# Redesigning an antibody Fv against a YtkA-like domain-containing protein

The binder covered a surface of the YtkA-like domain-containing protein built mostly from strands, with adjoining loops and a short helical stretch. Acidic and basic side chains lay across this surface, among small polar and hydrophobic ones.

Target sequence: MDFTFIFTLSLALIGCSQNYQAQPSELSIAHINENYSQDIMITDGRVVERSFEVKTNFPSDMGVEVKPININDISAYNKLRVEGVPKYKGVYDISISMGFYGAGDDEFSKAYKFVVD

Starting antibody Fv: VH: EVQLQESGPSLVKPSQTLSLTCSVTGDSITDFEWSWIRKFPGNKLEYMGYIVGERIIYYHPSLKSRISITRDTSKNQYYLQLNSVTTEDTATYYCARSQGFYWGQGTSVTVSS VL: DIVLTQSPATLSVTPGDSVSLSCRASQSVSEFLHWYQQKSHESPRLLIKYADELQSGIPSRFSGSGSGTDFTLSINSVETEDFGMYFCQQGRQNPRTFGGGTKLEIK

Backbone model:
Amino acid sequence: MDFTFIFTLSLALIGCSQNYQAQPSELSIAHINENYSQDIMITDGRVVERSFEVKTNFPSDMGVEVKPININDISAYNKLRVEGVPKYKGVYDISISMGFYGAGDDEFSKAYKFVVD
Amino acid sequence: EVQLQESGPSLVKPSQTLSLTCSVTGDSITDFEWSWIRKFPGNKLEYMGYIVGERIIYYHPSLKSRISITRDTSKNQYYLQLNSVTTEDTATYYCARSQGFYWGQGTSVTVSS
Amino acid sequence: DIVLTQSPATLSVTPGDSVSLSCRASQSVSEFLHWYQQKSHESPRLLIKYADELQSGIPSRFSGSGSGTDFTLSINSVETEDFGMYFCQQGRQNPRTFGGGTKLEIK
């Protein structure tokens, strides 16, 4: 295989440059009836607040939510926390989605597995 | 850029199950909201439901007893099943991402004997 | 369910006219109101998201305004390619709902 071909293919992928990332890539495991706290950082763009959405398959009384760490931060929705005391064991999903200032109409989404042992 | 394309039968008999496929290119279906929307004769649009991730699913209450939305991430496809169809289910069916920010081309389905 | 009422049902205009299309919600949807255009034999196309944010690639003659229950889509100097159906959609709560549409047609 030719290294020149690999470099050419890499340059062709520049057009797929969505620089937005959610860290970490996976959430730590939670434990039923125990305090849970996991921070999520959205990088490489400032989140448009009104475009931010959280979806879960949590029971209504799950006791866990996703919120900005500091709502008064100018980049409040770039620094999120999954926190609370989960009331049910199982495997759940937490999905976040958002748009960014100055990024045209690109959207970003990340679906997390949320495990409660 | 994300693209969505519906496929499936154009004619279904009453009481049968309507099964549609949405093939997605340009992005992975592991993220984002993936929905089904239909347009009835007379230009009435109905948001049928969505899937997000593996387990976040919403169905319109009027359809909840007979609708199923599933996905196959290895094929980058998601699916609609609508059981026990009647002539009132005759519509153009669309797959869509992010509540309709991106739409497929639509597929016309007639329910008739 | 949040009901969206669009008016007028049909709007007949000459190219070059400026027009406004109304969408009214039965309860507040805050800013979570989106506008779509659908031409004959095409799928809907997003024009405006979040009441006033113009989608990339949509001409600047389109604009949106409103919050809460009353929303307007404006087209400054209608062009021949603008004729078709216009739908509003609320994304505030499930079930997400659409208005009944406004048909923009040539006079």

Every structure and outcome here reflects how a prediction model saw the interface, and none was measured in a laboratory. Binder residues carry H: for the heavy chain or L: for the light chain, and target residues have no prefix. Numbering is sequential along each chain. Each variant was compared with the parent, meaning the best design up to that point.

## H:I56H and H:F101R

Two hydrophobic residues became polar: H:I56 in CDR-H2, which rested against K55, T56 and D93, and H:F101 in CDR-H3, which lay against E107.

The predicted effect was strongly negative, and the starting design remained the parent. The variant could not be placed reliably on the target. Lost packing was a plausible cause, but the pair did not reveal which change was responsible.

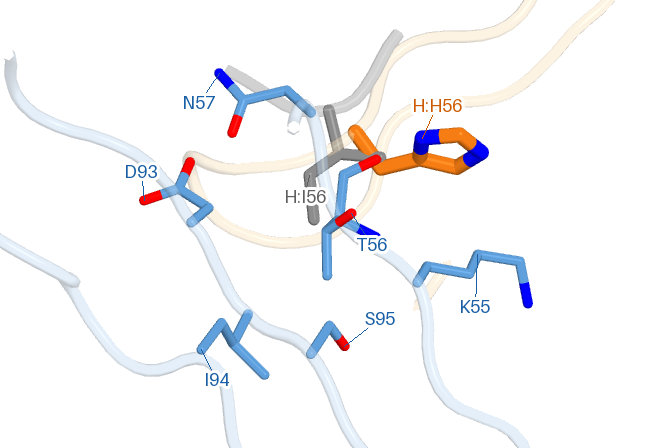
H:I56H laid onto the parent's pose, with the old side chain gray, the new one orange, and target residues including K55, T56 and D93 blue. Throughout, dashed lines are the polar contacts of just the one model drawn; the text counts only contacts that most of the models share.

## L:Q55K and L:S56N

These neighbors in CDR-L2 both touched the target's loop residue D105, and L:S56 also made a backbone hydrogen bond with it.

Together, the changes were predicted to stabilize the complex, and both were carried forward. L:K55 kept the packing and added a salt bridge to D105, while L:N56 retained only the backbone bond. The new charge pair was the likeliest source of the gain, although the lysine was never tested alone.

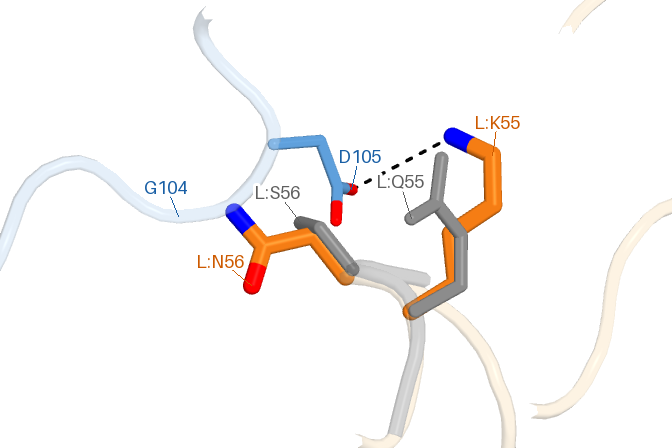
L:Q55K and L:S56N beside target G104 and D105.

## H:S98A

In CDR-H3, H:S98 formed a hydrogen bond with E107. Changing it to alanine removed its hydroxyl group.

The predicted effect was neutral, so the parent kept its serine. Alanine had no lasting contact with the target, which suggested that the bond contributed little, perhaps because E107 also had a charged partner in H:R97.

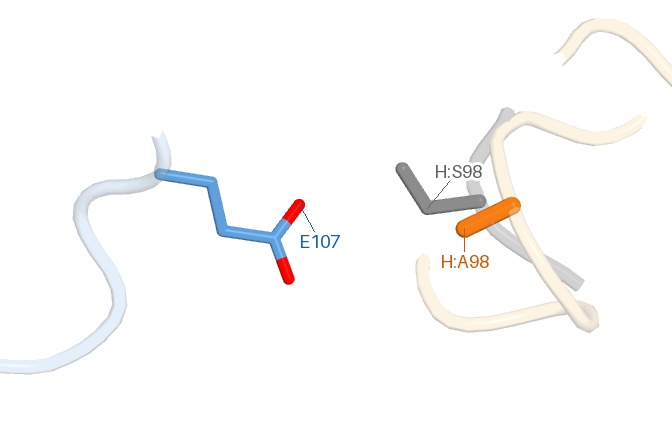
H:S98A near target E107.

## H:Y50F

H:Y50 in CDR-H2 leaned against K55. Phenylalanine offered the same ring without the hydroxyl.

This variant was expected to be a weaker binder and was dropped. The ring still met K55, so the contacts did not explain the loss. The hydroxyl may have suited the polar surroundings or supported the loop's shape.

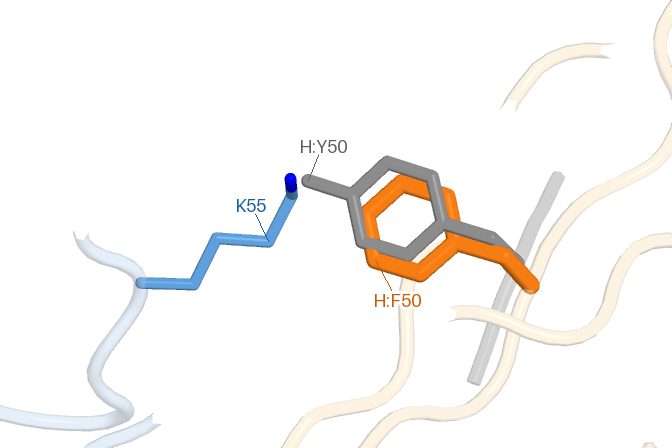
H:Y50F next to target K55.

## H:R55I

Isoleucine replaced a CDR-H2 arginine that lay against V91 and D93, holding the latter through both a salt bridge and a backbone hydrogen bond.

The change was predicted to destabilize the complex severely and was discarded. No dependable binding arrangement emerged. A short, branched hydrocarbon cannot pair with a carboxylate, and it probably made a poor neighbor for D93.

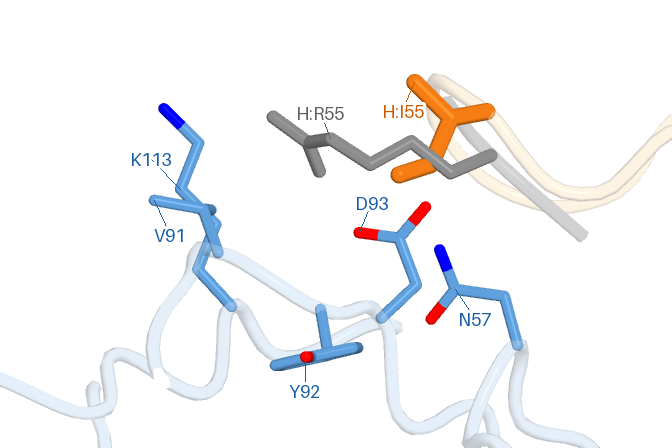
H:R55I with target N57, V91, D93 and K113.

## L:E53W

L:E53 in CDR-L2 formed a salt bridge with R50. Tryptophan exchanged that charge for a large aromatic surface.

The predicted effect was positive, and this variant became the parent. L:W53 nestled against V48 and G99. Elsewhere, H:F101 settled against E107, and framework residue L:K49 lost its salt bridge to D105. Covering a nonpolar patch apparently outweighed the lost charge pairs, perhaps because L:E31 and L:D52 remained available to R50.

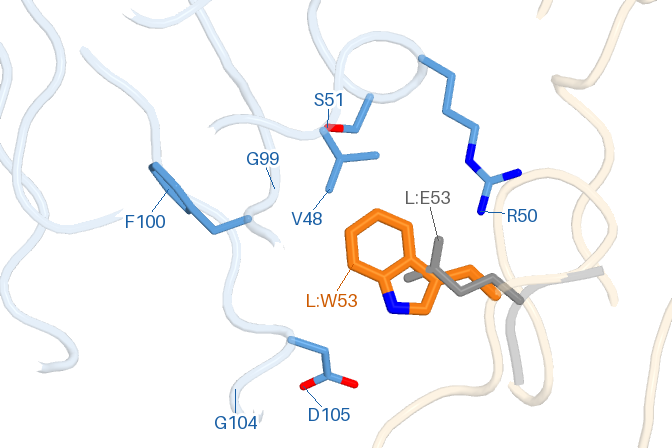
L:E53W among target V48, R50, G99 and F100.

## H:R55G

Glycine removed the entire side chain of H:R55, which had packed against V91 and paired with D93.

A weaker binder was expected, and arginine stayed. Glycine made only a backbone hydrogen bond with N57. Other contacts shifted: H:D31 let go of S109, K110 and A111, while H:I56 reached S95 and L:K49 regained D105. Losing the grip on D93 probably hurt both this variant and H:R55I, with isoleucine's nonpolar bulk adding a further penalty.

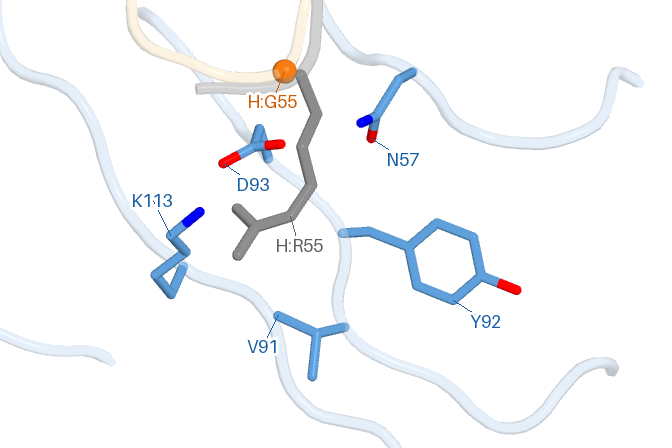
H:R55G near target N57, V91 and D93.

## H:R97K

H:R97 in CDR-H3 made a salt bridge with E107. Lysine preserved the positive charge on a somewhat shorter side chain.

The swap was predicted to destabilize the complex and was not kept. Lysine only grazed E107. Charge alone seemed insufficient here: the pairing probably depended on arginine's reach and its broad, flat guanidinium group.

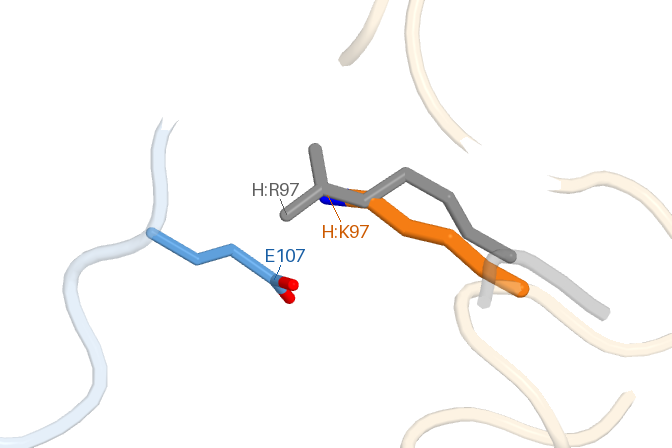
H:R97K beside target E107.

## H:F101Y

This change added a hydroxyl to the ring of H:F101, which rested on E107.

Predicted stability was essentially unchanged, and the parent stood. Tyrosine lay against E107 as phenylalanine had, suggesting that the site had room for the hydroxyl but little use for it.

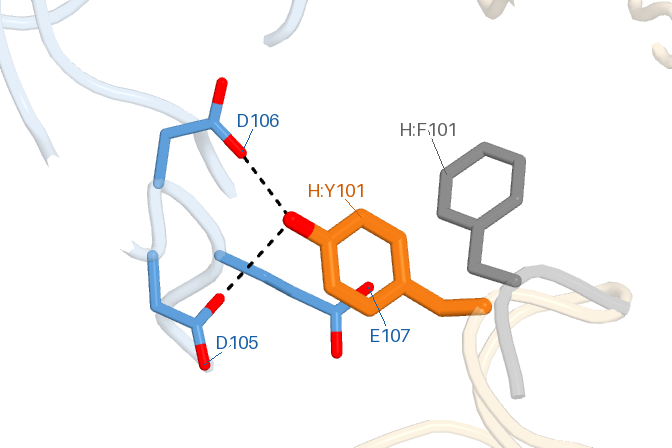
H:F101Y with target D105, D106 and E107, the parent laid onto the variant's pose.

## H:D31W and H:I56L

H:D31 in CDR-H1 touched S109 and K110 and hydrogen-bonded to the backbone of A111. It became tryptophan, while H:I56, against K55, T56 and D93, became leucine.

The result was expected to be a much weaker binder, and neither change was retained. Its position on the target was too uncertain to read contacts from. Tryptophan's bulk, leucine's different branching, or both could have spoiled the fit.

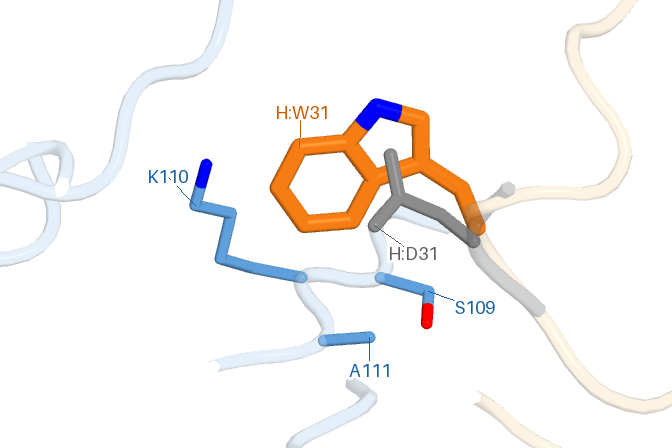
H:D31W laid onto the parent's pose near target S109, K110 and A111.

## H:G53L and H:R55N

Both changes fell in CDR-H2, where H:G53 only brushed D93 and A111, and H:R55 engaged V91 and D93.

Their predicted effect was negative, leaving the parent in place. Leucine packed against D93 and A111, and asparagine hydrogen-bonded to D93, but the salt bridge, the V91 contact and the H:D31 contacts were gone. The loss matched the other replacements of H:R55, although leucine's own effect could not be separated.

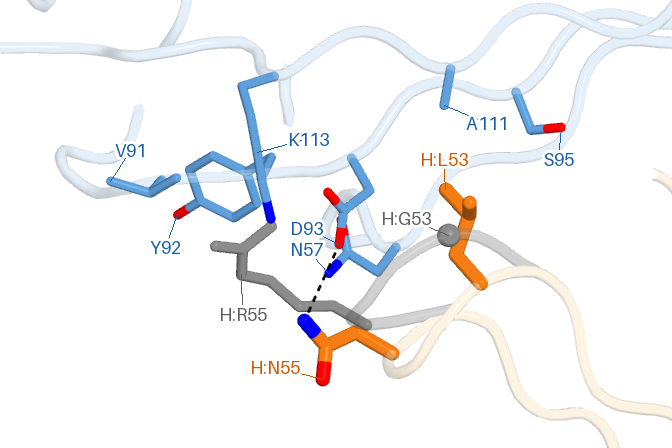
H:G53L and H:R55N with target V91, D93 and A111.

## H:I56V

Valine shortened H:I56 by a single carbon where it met K55, T56 and D93.

This was predicted to destabilize the complex greatly, and isoleucine was retained. No trustworthy pose was found. Because the change stood alone, it suggested that the position needed isoleucine's full shape, a requirement that could also account for the paired variants containing H:I56H and H:I56L.

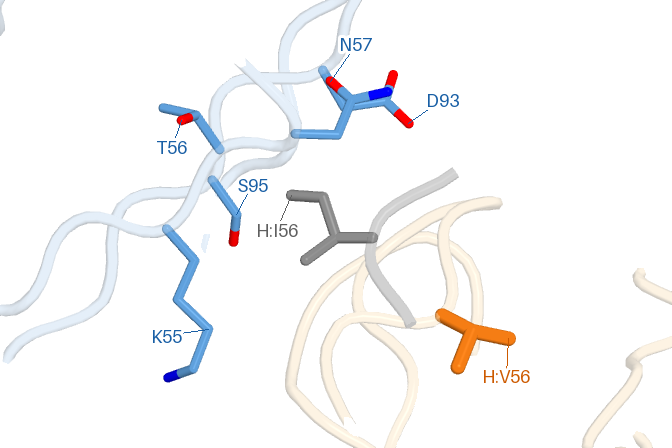
H:I56V laid onto the parent's pose beside target K55, T56 and D93.

## H:R97Y

An uncharged aromatic side chain took the place of H:R97, the salt-bridge partner of E107.

The predicted effect was strongly negative, and the variant was set aside. It had no well-defined placement on the target. Tyrosine offered neither arginine's charge nor its geometry, which may explain why it fared worse than lysine.

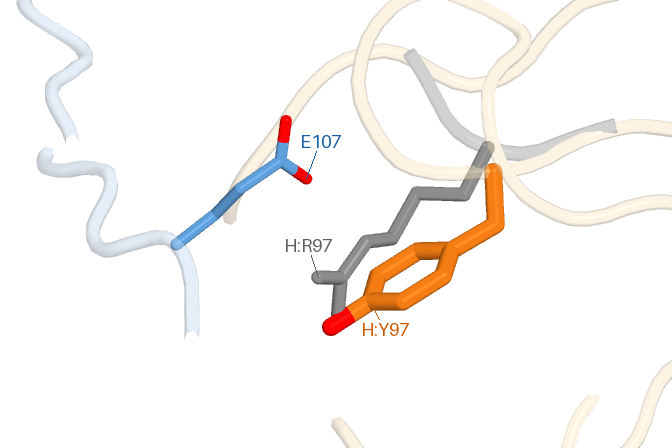
H:R97Y laid onto the parent's pose at target E107.

## H:F32I

Isoleucine replaced H:F32 in CDR-H1, which spanned E107, F108 and S109 and made a backbone hydrogen bond with S109.

The variant was expected to bind more weakly and was not adopted. Isoleucine still touched E107 and S109 but lost F108 and the hydrogen bond. Contacts from H:E54 to D93, H:R55 to V91 and H:F101 to E107 also disappeared, despite some light-chain gains. The ring may therefore have helped seat the heavy chain as a whole.

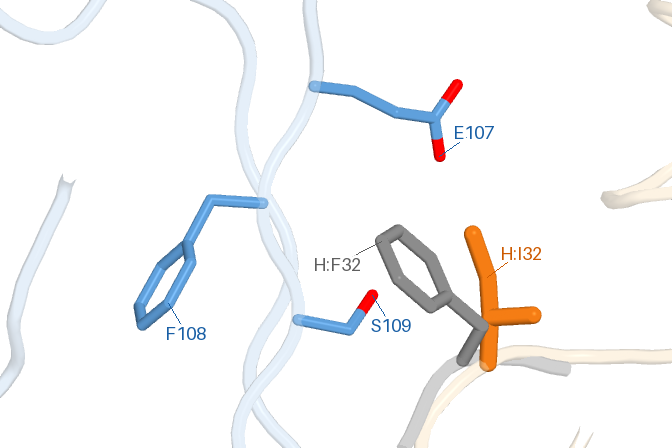
H:F32I alongside target E107, F108 and S109.

## H:G53T

H:G53 lay at the edge of contact with D93 and A111. Threonine gave it a small side chain bearing a hydroxyl.

The change was predicted to stabilize the complex and joined the parent. H:T53 packed against D93 and hydrogen-bonded to it, probably reinforcing the salt bridge from H:R55. That arginine now also touched N57, though it came near the like-charged K113, and L:K49 paired with E107. H:D31 lost its hold on S109, K110 and A111, so those contacts seemed dispensable in this setting.

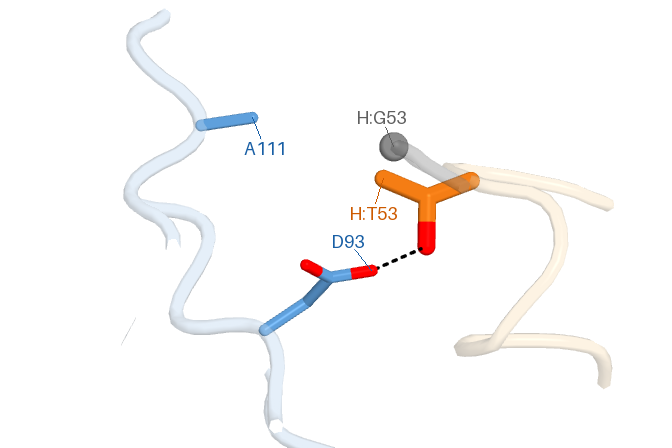
H:G53T with target D93 and A111.

## H:D31T

In the new parent, H:D31 merely skimmed S109. Threonine removed its negative charge.

The predicted effect was neutral, and aspartate stayed. Threonine made equally faint contact with S109, consistent with a position now at the fringe of the interface.

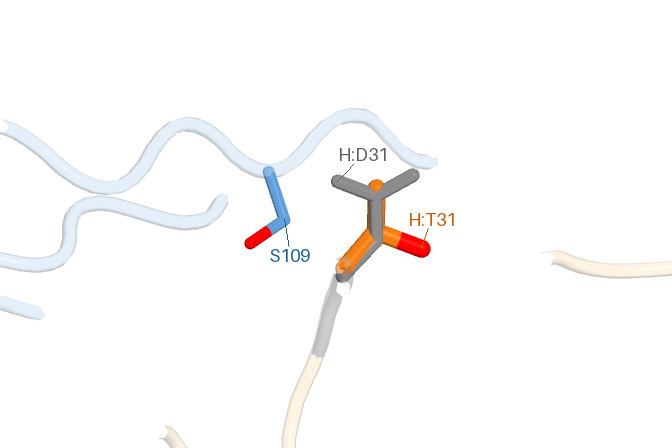
H:D31T near target S109.

## H:D31Y and L:N56M

Tyrosine replaced H:D31, still scarcely in reach of S109, and methionine replaced L:N56, which made a backbone hydrogen bond with D105.

The variant was expected to be neither a stronger nor a weaker binder, so the parent was kept. Tyrosine hardly met S109. Methionine preserved the backbone bond and added packing against G104, while L:K49 regained its bridge to D105. These extra contacts brought no clear benefit, and both positions appeared tolerant, though opposing effects could have cancelled.

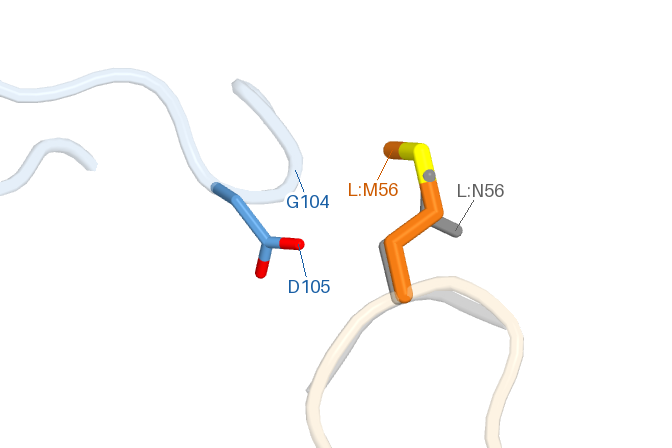
L:N56M beside target G104 and D105.

## The final design

The best design combined L:Q55K, L:S56N, L:E53W and H:G53T, and was expected to be a much stronger binder than the starting Fv.

Final sequence: VH: EVQLQESGPSLVKPSQTLSLTCSVTGDSITDFEWSWIRKFPGNKLEYMGYIVTERIIYYHPSLKSRISITRDTSKNQYYLQLNSVTTEDTATYYCARSQGFYWGQGTSVTVSS VL: DIVLTQSPATLSVTPGDSVSLSCRASQSVSEFLHWYQQKSHESPRLLIKYADWLKNGIPSRFSGSGSGTDFTLSINSVETEDFGMYFCQQGRQNPRTFGGGTKLEIK

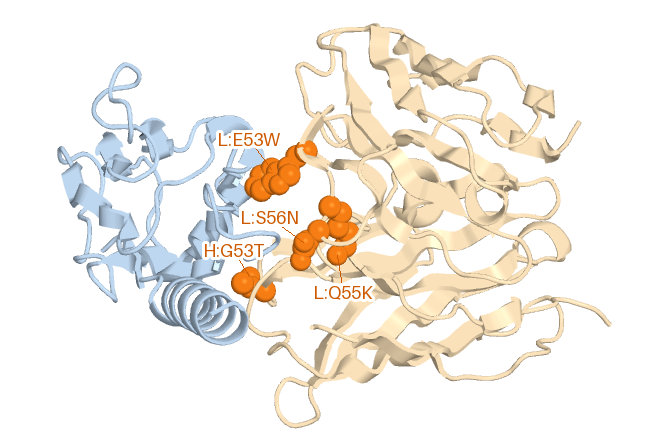
The whole final complex, with the target pale blue, the binder pale orange, and the side chains that differ from the start as orange spheres.

## What this target wanted from a binder

The predictions favored positive side chains facing the target's acidic residues: H:R55 at D93, H:R97 at E107 and probably L:K55 at D105. They also favored a small hydrogen-bonding residue, H:T53, as a further partner for D93. The target's basic residues kept acidic partners, with H:E33 at K55 and L:E31 and L:D52 at R50, although these were never varied.

For packing, the predictions preferred isoleucine at H:56 against K55, T56 and D93, phenylalanine at H:32 across E107 to S109, and tyrosine at H:50 against K55. At L:53, a large aromatic over V48 and G99 did better than another acid aimed at R50. There was more latitude at H:98, at H:101 between phenylalanine and tyrosine, and, in the final parent, at H:31 and apparently L:56.

The changes to avoid were replacing H:R55 or H:R97, reshaping H:I56, and removing the ring of H:F32 or the hydroxyl of H:Y50. Chemical similarity was no safeguard, since even H:R97K, H:Y50F and H:I56V were predicted to weaken binding.